A binder at this site had to cover small patches of hydrocarbon while accommodating the acidic and basic side chains crowded around them. Covering a charge without offering it a partner is costly, so shape and polarity had to be solved together. The surface, mostly helical with adjoining loops, belonged to the KfrA N-terminal DNA-binding domain-containing protein of Noviherbaspirillum pedocola, and the binder was a nanobody. Nothing here was measured: every structure and every verdict on binding came from computation.

Target sequence: MDAATRAKRANIKKPTSMEDALMNRRRLQDMMEGAVLSDVQAACLLMEESGRPCGVRTLQHWLKGDASKVSNRCPDWAVLALEQGLKKRLPS

Starting nanobody: QVQLVESGGGLVQPGGRLRLSCAASGFTFRIFRMQWYRQSPGTERELVAAISGSGGTTDYGDSVKGRFTISRDNAKTTVYLEMNSLKPEDTATYYCSALFGLTEYWGRGTQVTVSS

Backbone model:
Amino acid sequence: MDAATRAKRANIKKPTSMEDALMNRRRLQDMMEGAVLSDVQAACLLMEESGRPCGVRTLQHWLKGDASKVSNRCPDWAVLALEQGLKKRLPS
Amino acid sequence: QVQLVESGGGLVQPGGRLRLSCAASGFTFRIFRMQWYRQSPGTERELVAAISGSGGTTDYGDSVKGRFTISRDNAKTTVYLEMNSLKPEDTATYYCSALFGLTEYWGRGTQVTVSS
């Protein structure tokens, strides 16, 4: 299943596998590096875009935690929200 | 309009060198991970090299490590692939790709042929 297909399925709110979580971790890291976001800035942007609680600690677990633990797995919605929030705020 | 335009491909002898360029426009280049992929007829497309938005992190396919170097110039919105010690098995169409989150853009490719 390619990345575009996974993105479409993410909008159906399915549980995140460990494999998908590790891919989502890479995606978050790349976006944060490119946009020069701190963990605090990224967590704030996620809350603003999604309307969901997202503390810095939760984000840090997504970025660095043991992905075998479901609570540390970065969900698909977080990738989508961060991407959308950054696109709205970054000049071309 | 997003554009990725590859150039620098051609015919080269084994042991030779080439430098590919990918000129980007229509998106915020500096935040995208840039990638080179290649594909030969009858094979799956494979990752050759990748570079983070800042240029701080690079990644290479095993078959090209030590021979190929990816770099980027954010002021010129261009990514490069320097290819040294070229082998016939490097013959492929090389594609430039840009990735940010789940957004992915592709160029149309440039042909590299390594033959005597």
């Amino acid at each position: 299943m390619d990345a575009a297909t996974r993105a479409k399925r993410a909008n159906i709110k399915k549980p995140t596998s460990m494999e998908d979580a590790l891919m989502n971790r890479r995606r978050l890291q790349d976006m944060m590096e490119g946009a020069v976001l701190s963990d605090v800035q990224a967590a704030c942007l996620l809350m603003e875009e999604s309307g969901r609680p997202c503390g810095v600690r939760t984000l840090q677990h997504w970025l660095k935690g043991d992905a075998s633990k479901v609570s540390n797995r970065c969900p698909d919605w977080a990738v989508l929200a961060l991407e959308q929030g950054l696109k709205k705020r970054l000049p071309s | 309009q997003v554009q990725l335009v590859e150039s620098g491909g051609g015919l080269v002898q084994p042991g030779g060198r080439l430098r590919l360029s990918c000129a980007a426009s229509g998106f915020t280049f500096r935040i995208f991970r840039m990638q080179w992929y290649r594909q030969s007829p009858g094979t799956e497309r494979e990752l050759v090299a990748a570079i983070s938005g800042s240029g701080g992190t690079t990644d290479y396919g095993d078959s090209v490590k030590g021979r190929f170097t990816i770099s980027r110039d954010n002021a010129k919105t261009t990514v490069y692939l320097e290819m040294n010690s070229l082998k016939p098995e490097d013959t492929a169409t090389y594609y430039c790709s840009a990735l940010f989150g789940l957004t992915e853009y592709w160029g149309r490719g440039t042909q590299v042929t390594v033959s005597s």

Numbering runs sequentially along each chain, with no antibody scheme. Edits always refer to the binder, and each mutant was compared with the parent, the best design up to that point.

## Mutant 1

Ile31Leu/Gly101Thr changed a CDR1 residue that rested on the target's Gly34 and Leu90, and a CDR3 glycine that grazed its Arg27, Met31, Val79 and Glu83. Predicted affinity fell sharply. No reliable pose emerged. Threonine may have crowded the glycine's position, but the two edits could not be separated.

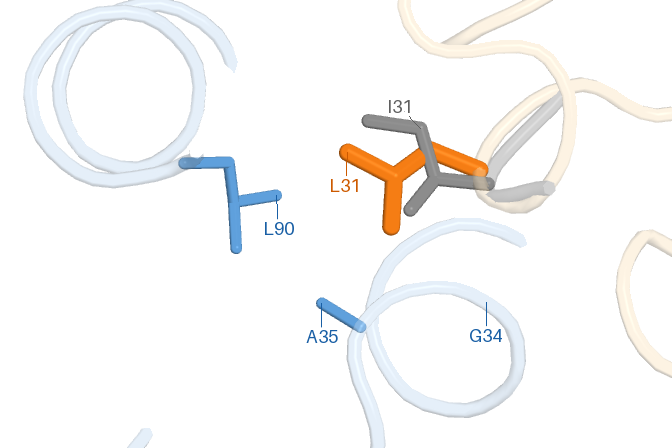
Ile31Leu overlaid on the parent's pose near Gly34, Ala35 and Leu90, with the old side chain gray, the new one orange and target residues blue. The close-ups each come from a single predicted structure, whose polar contacts are dashed; the description keeps to bonds found in a majority of the models.

## Mutant 2

In Ile31Tyr/Ser54Tyr, the same isoleucine was replaced along with a CDR2 serine that hydrogen-bonded to the target's Glu33 through both backbone and side chain. The mutant was predicted to bind much worse. Tyr31 reached the target's Leu90 and Pro91, and Tyr54 lay on its Gly34 and Val36. Binder residues 53 and 54 lost their bonds to Glu33, and a new one from Thr57 apparently did not compensate.

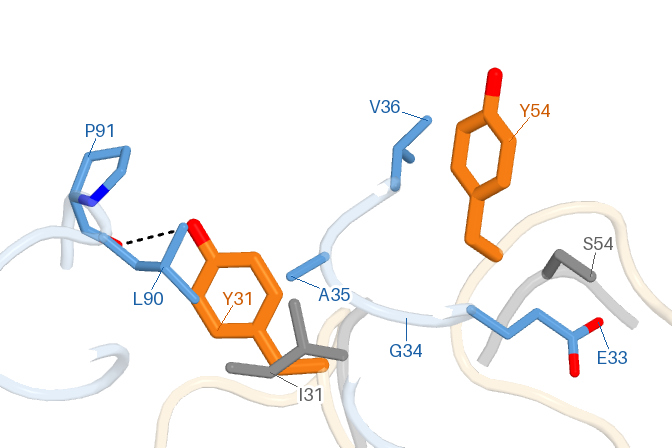
Ile31Tyr/Ser54Tyr beside the target's Glu33, Gly34, Val36, Leu90 and Pro91.

## Mutant 3

Arg30Ser/Phe100Leu shortened an arginine at the fringe of the target's Gly34 and Leu90, and a phenylalanine seated against its Met31, Glu83 and Leu86. By the model, this mutant was far less likely to bind. It could not be placed with confidence. Leucine may have been too small to replace the ring, although the arginine had gone too.

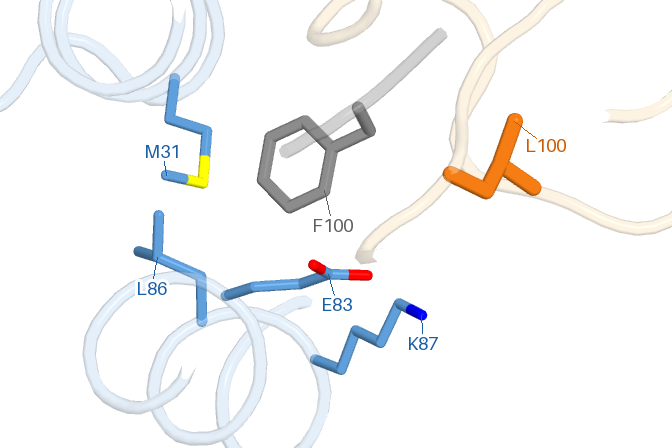
Phe100Leu superimposed on the parent's pose, with the target's Met31, Glu83, Leu86 and Lys87.

## Mutant 4

Ser52Lys/Phe100Glu put charges in place of that phenylalanine and of a serine hydrogen-bonded to the target's Glu33. The predicted effect was strongly negative, and the pose was again uncertain. A glutamate would plausibly suit neither the hydrophobic patch nor the target's neighbouring Glu83, and lysine may have been too long for the serine's place.

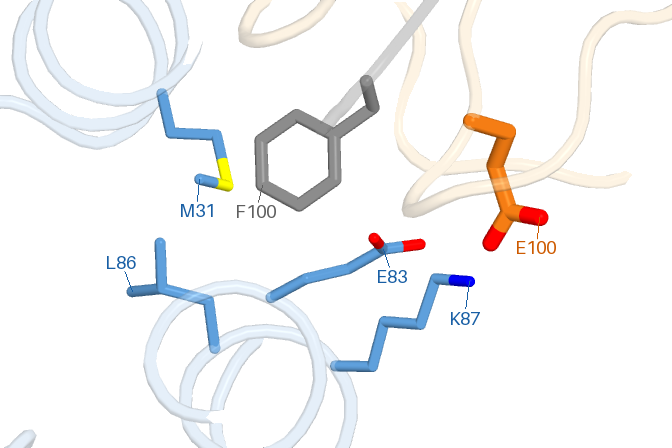
Phe100Glu overlaid on the parent's pose among the target's Met31, Glu83, Leu86 and Lys87.

## Mutant 5

Thr28Asn/Leu102Phe edited a threonine bonded to the backbone of the target's Pro91, and a leucine that lay on its Arg27, Val79 and Leu80 with a backbone bond to Glu83. Predicted affinity rose greatly, and this mutant became the parent. Asn28 bonded to the target's Leu90 backbone and touched Ser92. Phe102 kept the Glu83 bond and spread across the target's Arg27, Asp76 and Val79, also reaching Met1 and Arg6. A flat ring could cover more of this surface, though either edit may have contributed.

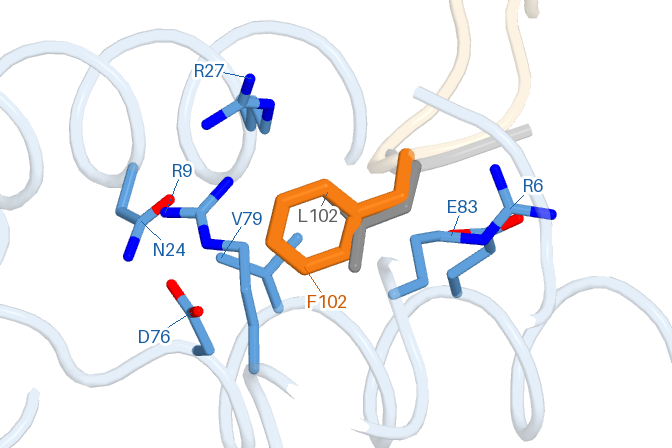
Leu102Phe with the target's Arg6, Arg27, Asp76, Val79 and Glu83.

## Mutant 6

Asn28His/Phe102Asn replaced both new residues, the asparagine at the target's Leu90 and Ser92 and the ring over its Arg27 and Val79. The mutant ranked far lower in the predictions. His28 only brushed the target's Pro91. Asn102 hydrogen-bonded to the target's Arg27, but the ring's packing and the binder's Gly101 backbone bond to Arg27 disappeared. One polar contact was probably a poor exchange for these.

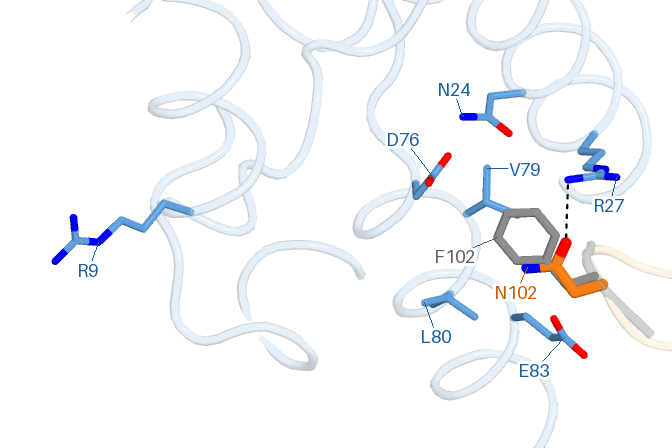
Phe102Asn near the target's Arg27, Asp76, Val79 and Glu83.

## Mutant 7

Asn28Thr/Phe102Ile restored threonine beside the target's Leu90 and put a branched side chain where the ring had covered Arg27, Asp76 and Val79. Binding was predicted to be much worse. Thr28 regained its bond to the target's Pro91, while Ile102 packed only against Leu80, and the binder's Gly101 again lost the target's Arg27. Hydrophobicity alone seemed insufficient at 102, though the reversion confounded the comparison.

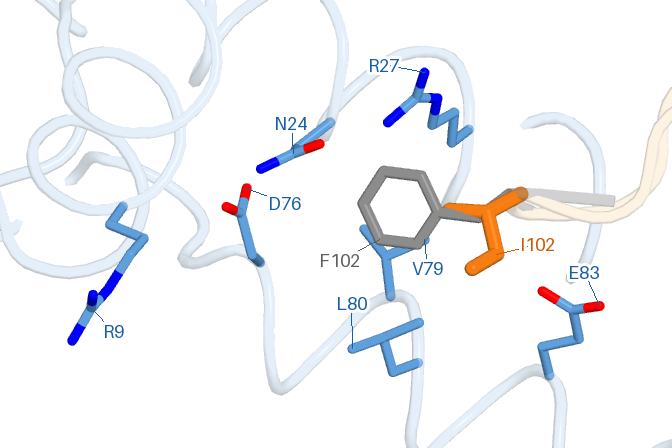
Phe102Ile alongside the target's Arg27, Val79, Leu80 and Glu83.

## Mutant 8

Ile31Leu/Phe102Tyr altered the isoleucine on the target's Gly34 and added a hydroxyl to the ring beside its Asp76. Predicted affinity was essentially unchanged, and the parent stayed. Leu31 touched the target's Gly34, Ala35 and Leu90, while Tyr102 packed broadly and hydrogen-bonded to its Asn24 and Asp76. Those bonds may only have repaid the cost of displacing water. Leucine's tolerance here cast suspicion on Gly101Thr in mutant 1.

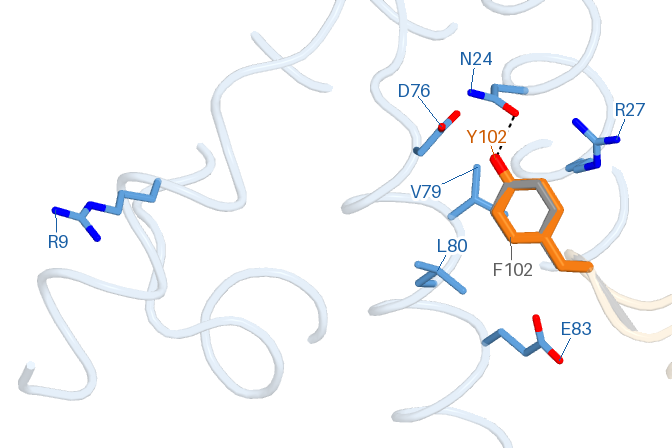
Phe102Tyr with the target's Asn24, Arg27, Asp76, Val79 and Leu80.

## Mutant 9

Arg33Trp/Ser52Asn removed an arginine that formed a salt bridge with the target's Asp30, close to the like-charged Arg26, and enlarged the serine bonded to the target's Glu33. The model judged binding far less likely. Trp33 and Asn52 still hydrogen-bonded to those respective acids, but the salt bridge vanished, as did the bonds from the binder's Gly53 and Ser54 to Glu33. Either loss could have mattered.

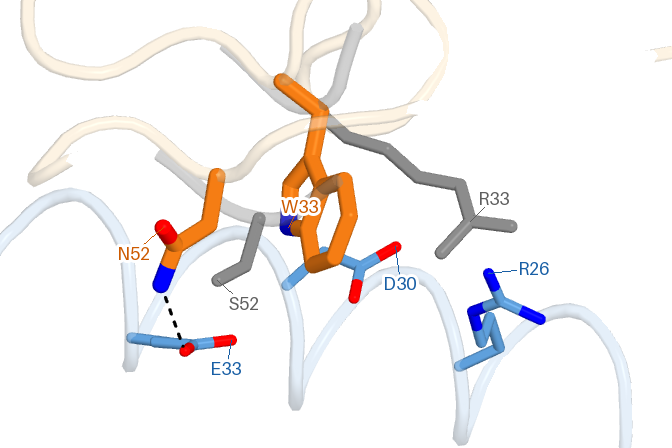
Arg33Trp/Ser52Asn facing the target's Arg26, Asp30 and Glu33.

## Mutant 10

Ile31Leu/Ser54Arg again changed the isoleucine on the target's Gly34, this time with the serine bonded to its Glu33. The mutant was predicted to bind better, and both edits were carried forward. Leu31 added the target's Ala35 and Leu90. Arg54 lay along the target's Glu33, Gly34 and Val36 and bonded to the Gly34 backbone. The binder's Gly55 and Gly56 took over from Gly53 in bonding to Glu33, so a better-seated loop may have helped.

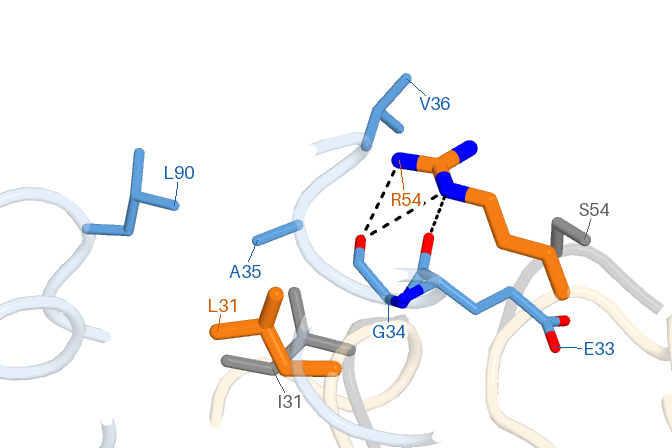
Ile31Leu/Ser54Arg against the target's Glu33, Gly34, Ala35, Val36 and Leu90.

## Mutant 11

Arg33Glu/Phe102Leu reversed the charge paired with the target's Asp30 and removed the ring from its Arg27, Asp76, Val79 and Leu80. Predicted affinity dropped steeply. The binder's new glutamate bridged to the target's Arg26 but sat near Asp30, exchanging one repulsion for another. Leu102 covered less, and the pose shifted, breaking the bonds from the binder's Gly55 and Gly56 to the target's Glu33. Both edits were plausible causes.

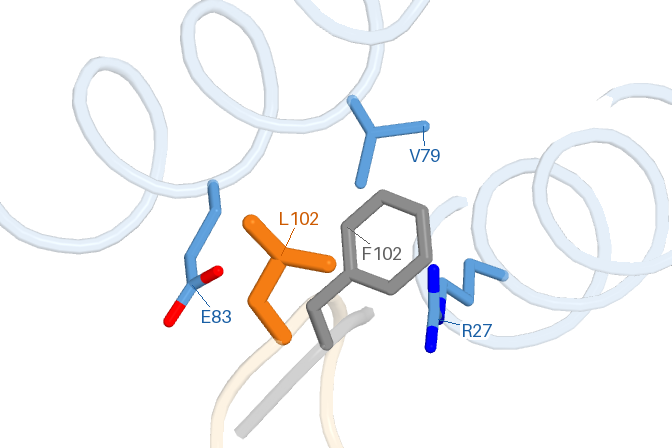
Phe102Leu near the target's Arg27, Val79 and Glu83, with the parent overlaid on the new pose.

## Mutant 12

Gly53Ser/Gly101Ser gave side chains to two glycines, the first skimming the target's Glu33 and the second bonded through its backbone to Arg27. The predicted effect was negative. Ser53 bonded to the target's backbone at Asp30 and Gly34, and Ser101 to its Glu83. However, the binder's Phe102 and Thr103 lost their own Glu83 bonds, suggesting that the new hydroxyl competed with an existing network.

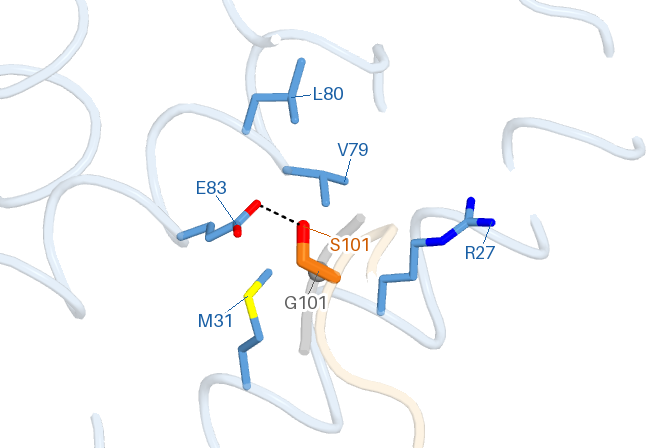
Gly101Ser among the target's Arg27, Met31, Val79 and Glu83.

## Mutant 13

Arg54Leu/Phe102Tyr replaced the arginine lying along the target's Glu33, Gly34 and Val36, and the ring next to its Asp76. The mutant ranked about level with the parent in the predictions and was not kept. Leu54 retained only the target's Glu33, including the backbone bond, and Tyr102 again bonded to Asn24 and Asp76. Arginine's extra reach looked dispensable, unless the tyrosine or new bonds elsewhere had offset its loss.

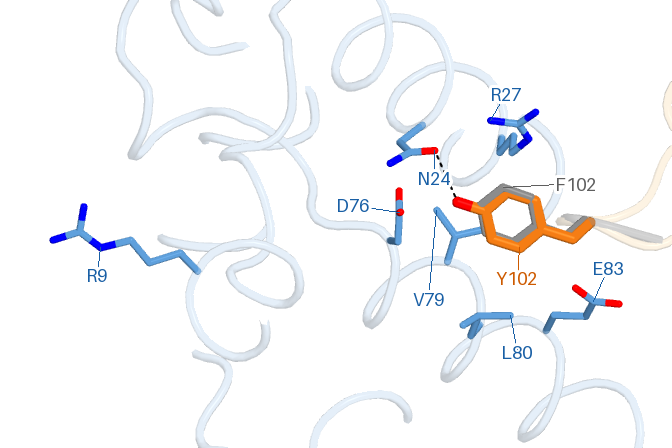
Phe102Tyr beside the target's Asn24, Arg27, Asp76 and Leu80.

## Mutant 14

Gly53Tyr/Arg54Leu made the same arginine edit and enlarged the adjacent glycine, which had little contact with the target's Glu33. This mutant was predicted to bind far worse. Tyr53 rested on the target's Gly34, but binder residues 54 to 56 all lost their backbone bonds to Glu33. Since Leu54 had been tolerated in mutant 13, the bulky tyrosine probably unseated the loop.

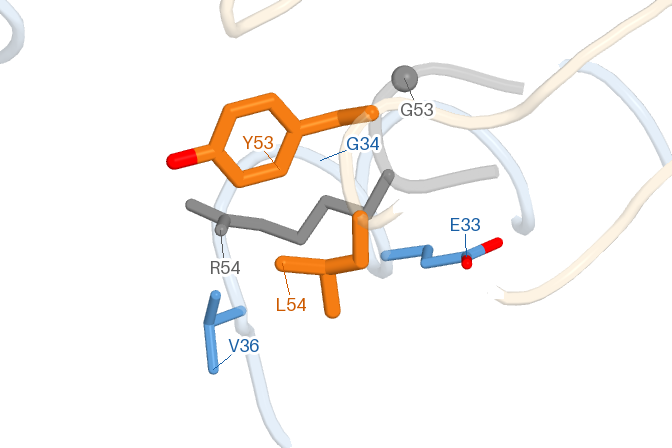
Gly53Tyr/Arg54Leu near the target's Glu33, Gly34 and Val36.

## Mutant 15

Gly53Pro/Gly56Ser changed that same glycine and another whose backbone bonded to the target's Glu33. Predicted affinity rose, making this the new parent. Pro53 packed against the target's Asp30 and Gly34, and Ser56 bonded to Glu33 through its side chain. Compact proline may have filled a gap and stiffened the loop, but its share could not be distinguished from the serine's.

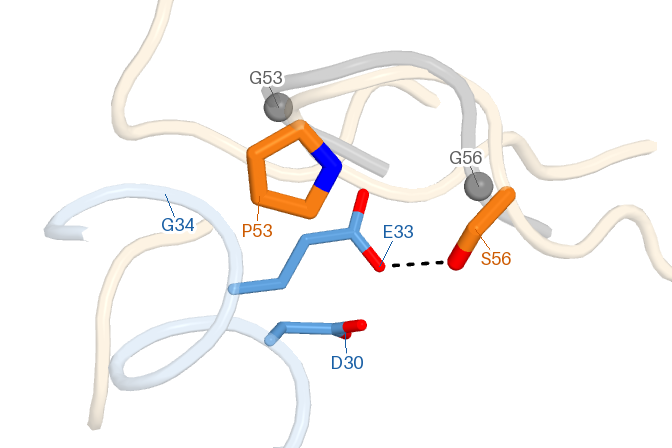
Gly53Pro/Gly56Ser with the target's Asp30, Glu33 and Gly34.

## Mutant 16

Arg30Ser/Arg54Asn removed two arginines, one just reaching the target's Gly34 and the other spanning its Glu33, Gly34 and Val36. The predicted effect was neutral, so the parent stood. Ser30 remained peripheral, and Asn54 kept the backbone bond to the target's Glu33, although Gly55 lost its own. Neither charge seemed essential, which pointed to Phe100Leu as the likelier problem in mutant 3.

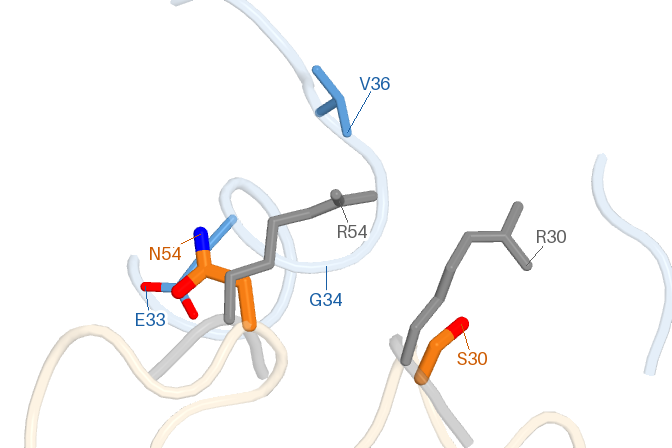
Arg30Ser/Arg54Asn beside the target's Glu33, Gly34 and Val36.

## Mutant 17

Phe100Lys/Thr103Lys replaced the ring on the target's Met31, Glu83, Leu86 and Lys87, and a threonine hydrogen-bonded to its Glu83 and Lys87. By the model, binding became far less likely. No dependable pose was found. Like leucine and glutamate, lysine lacked the ring's broad face, and both new charges risked repulsion from the target's Lys87.

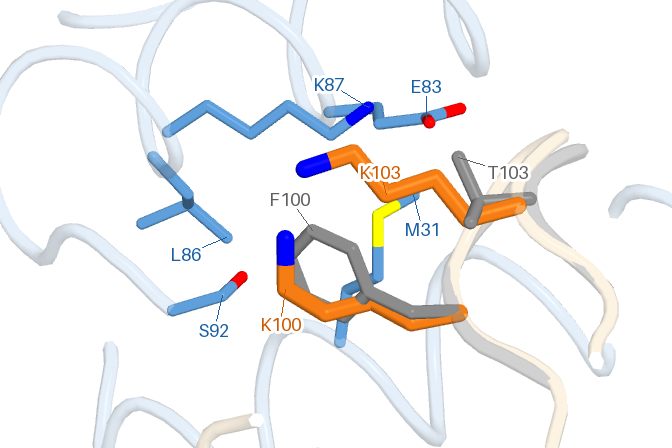
Phe100Lys/Thr103Lys overlaid on the parent's pose near the target's Met31, Glu83, Leu86 and Lys87.

## The best design and what the predictions favored

The best design was mutant 15, carrying Thr28Asn/Ile31Leu/Gly53Pro/Ser54Arg/Gly56Ser/Leu102Phe. It was predicted to bind far better than the start, with a confidently modelled interface.

Final sequence: QVQLVESGGGLVQPGGRLRLSCAASGFNFRLFRMQWYRQSPGTERELVAAISPRGSTTDYGDSVKGRFTISRDNAKTTVYLEMNSLKPEDTATYYCSALFGFTEYWGRGTQVTVSS

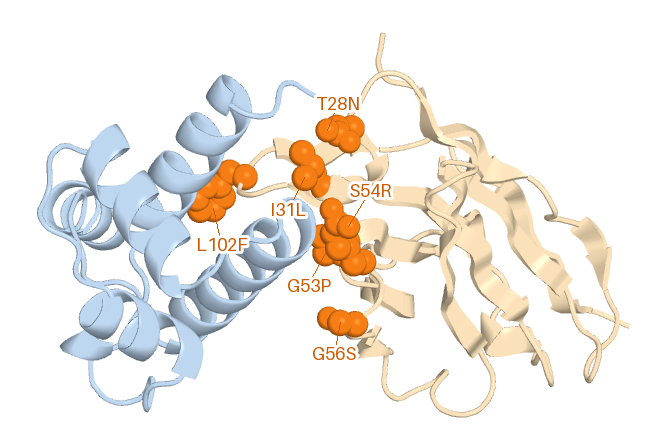
The final complex, with the target pale blue, the binder pale orange and side chains differing from the start shown as orange spheres.

Because edits came in pairs, preferences at single positions remained inferences. In CDR3, the predictions favored phenylalanine at 100, against the target's Met31 and Leu86, and phenylalanine or tyrosine at 102, across its Arg27, Val79 and Leu80. They favored glycine between those rings, and Thr103 bonding to the target's Glu83 and Lys87.

In CDR2, they favored a loop surrounding the target's Glu33 with hydrogen bonds, using serines at 52 and 56 and compact proline at 53. Position 54 accepted arginine, leucine or asparagine where its backbone bond survived. In CDR1, they favored Arg33 opposite the target's Asp30, leucine or isoleucine at 31, and Asn28 near the target's Ser92, while position 30 seemed permissive.

The predictions argued against non-aromatic residues at 100 or 102, added side chains at 101, tyrosine at 53 or at 31 and 54 together, and new contacts gained at the expense of the bonds to the target's Glu33 and Glu83.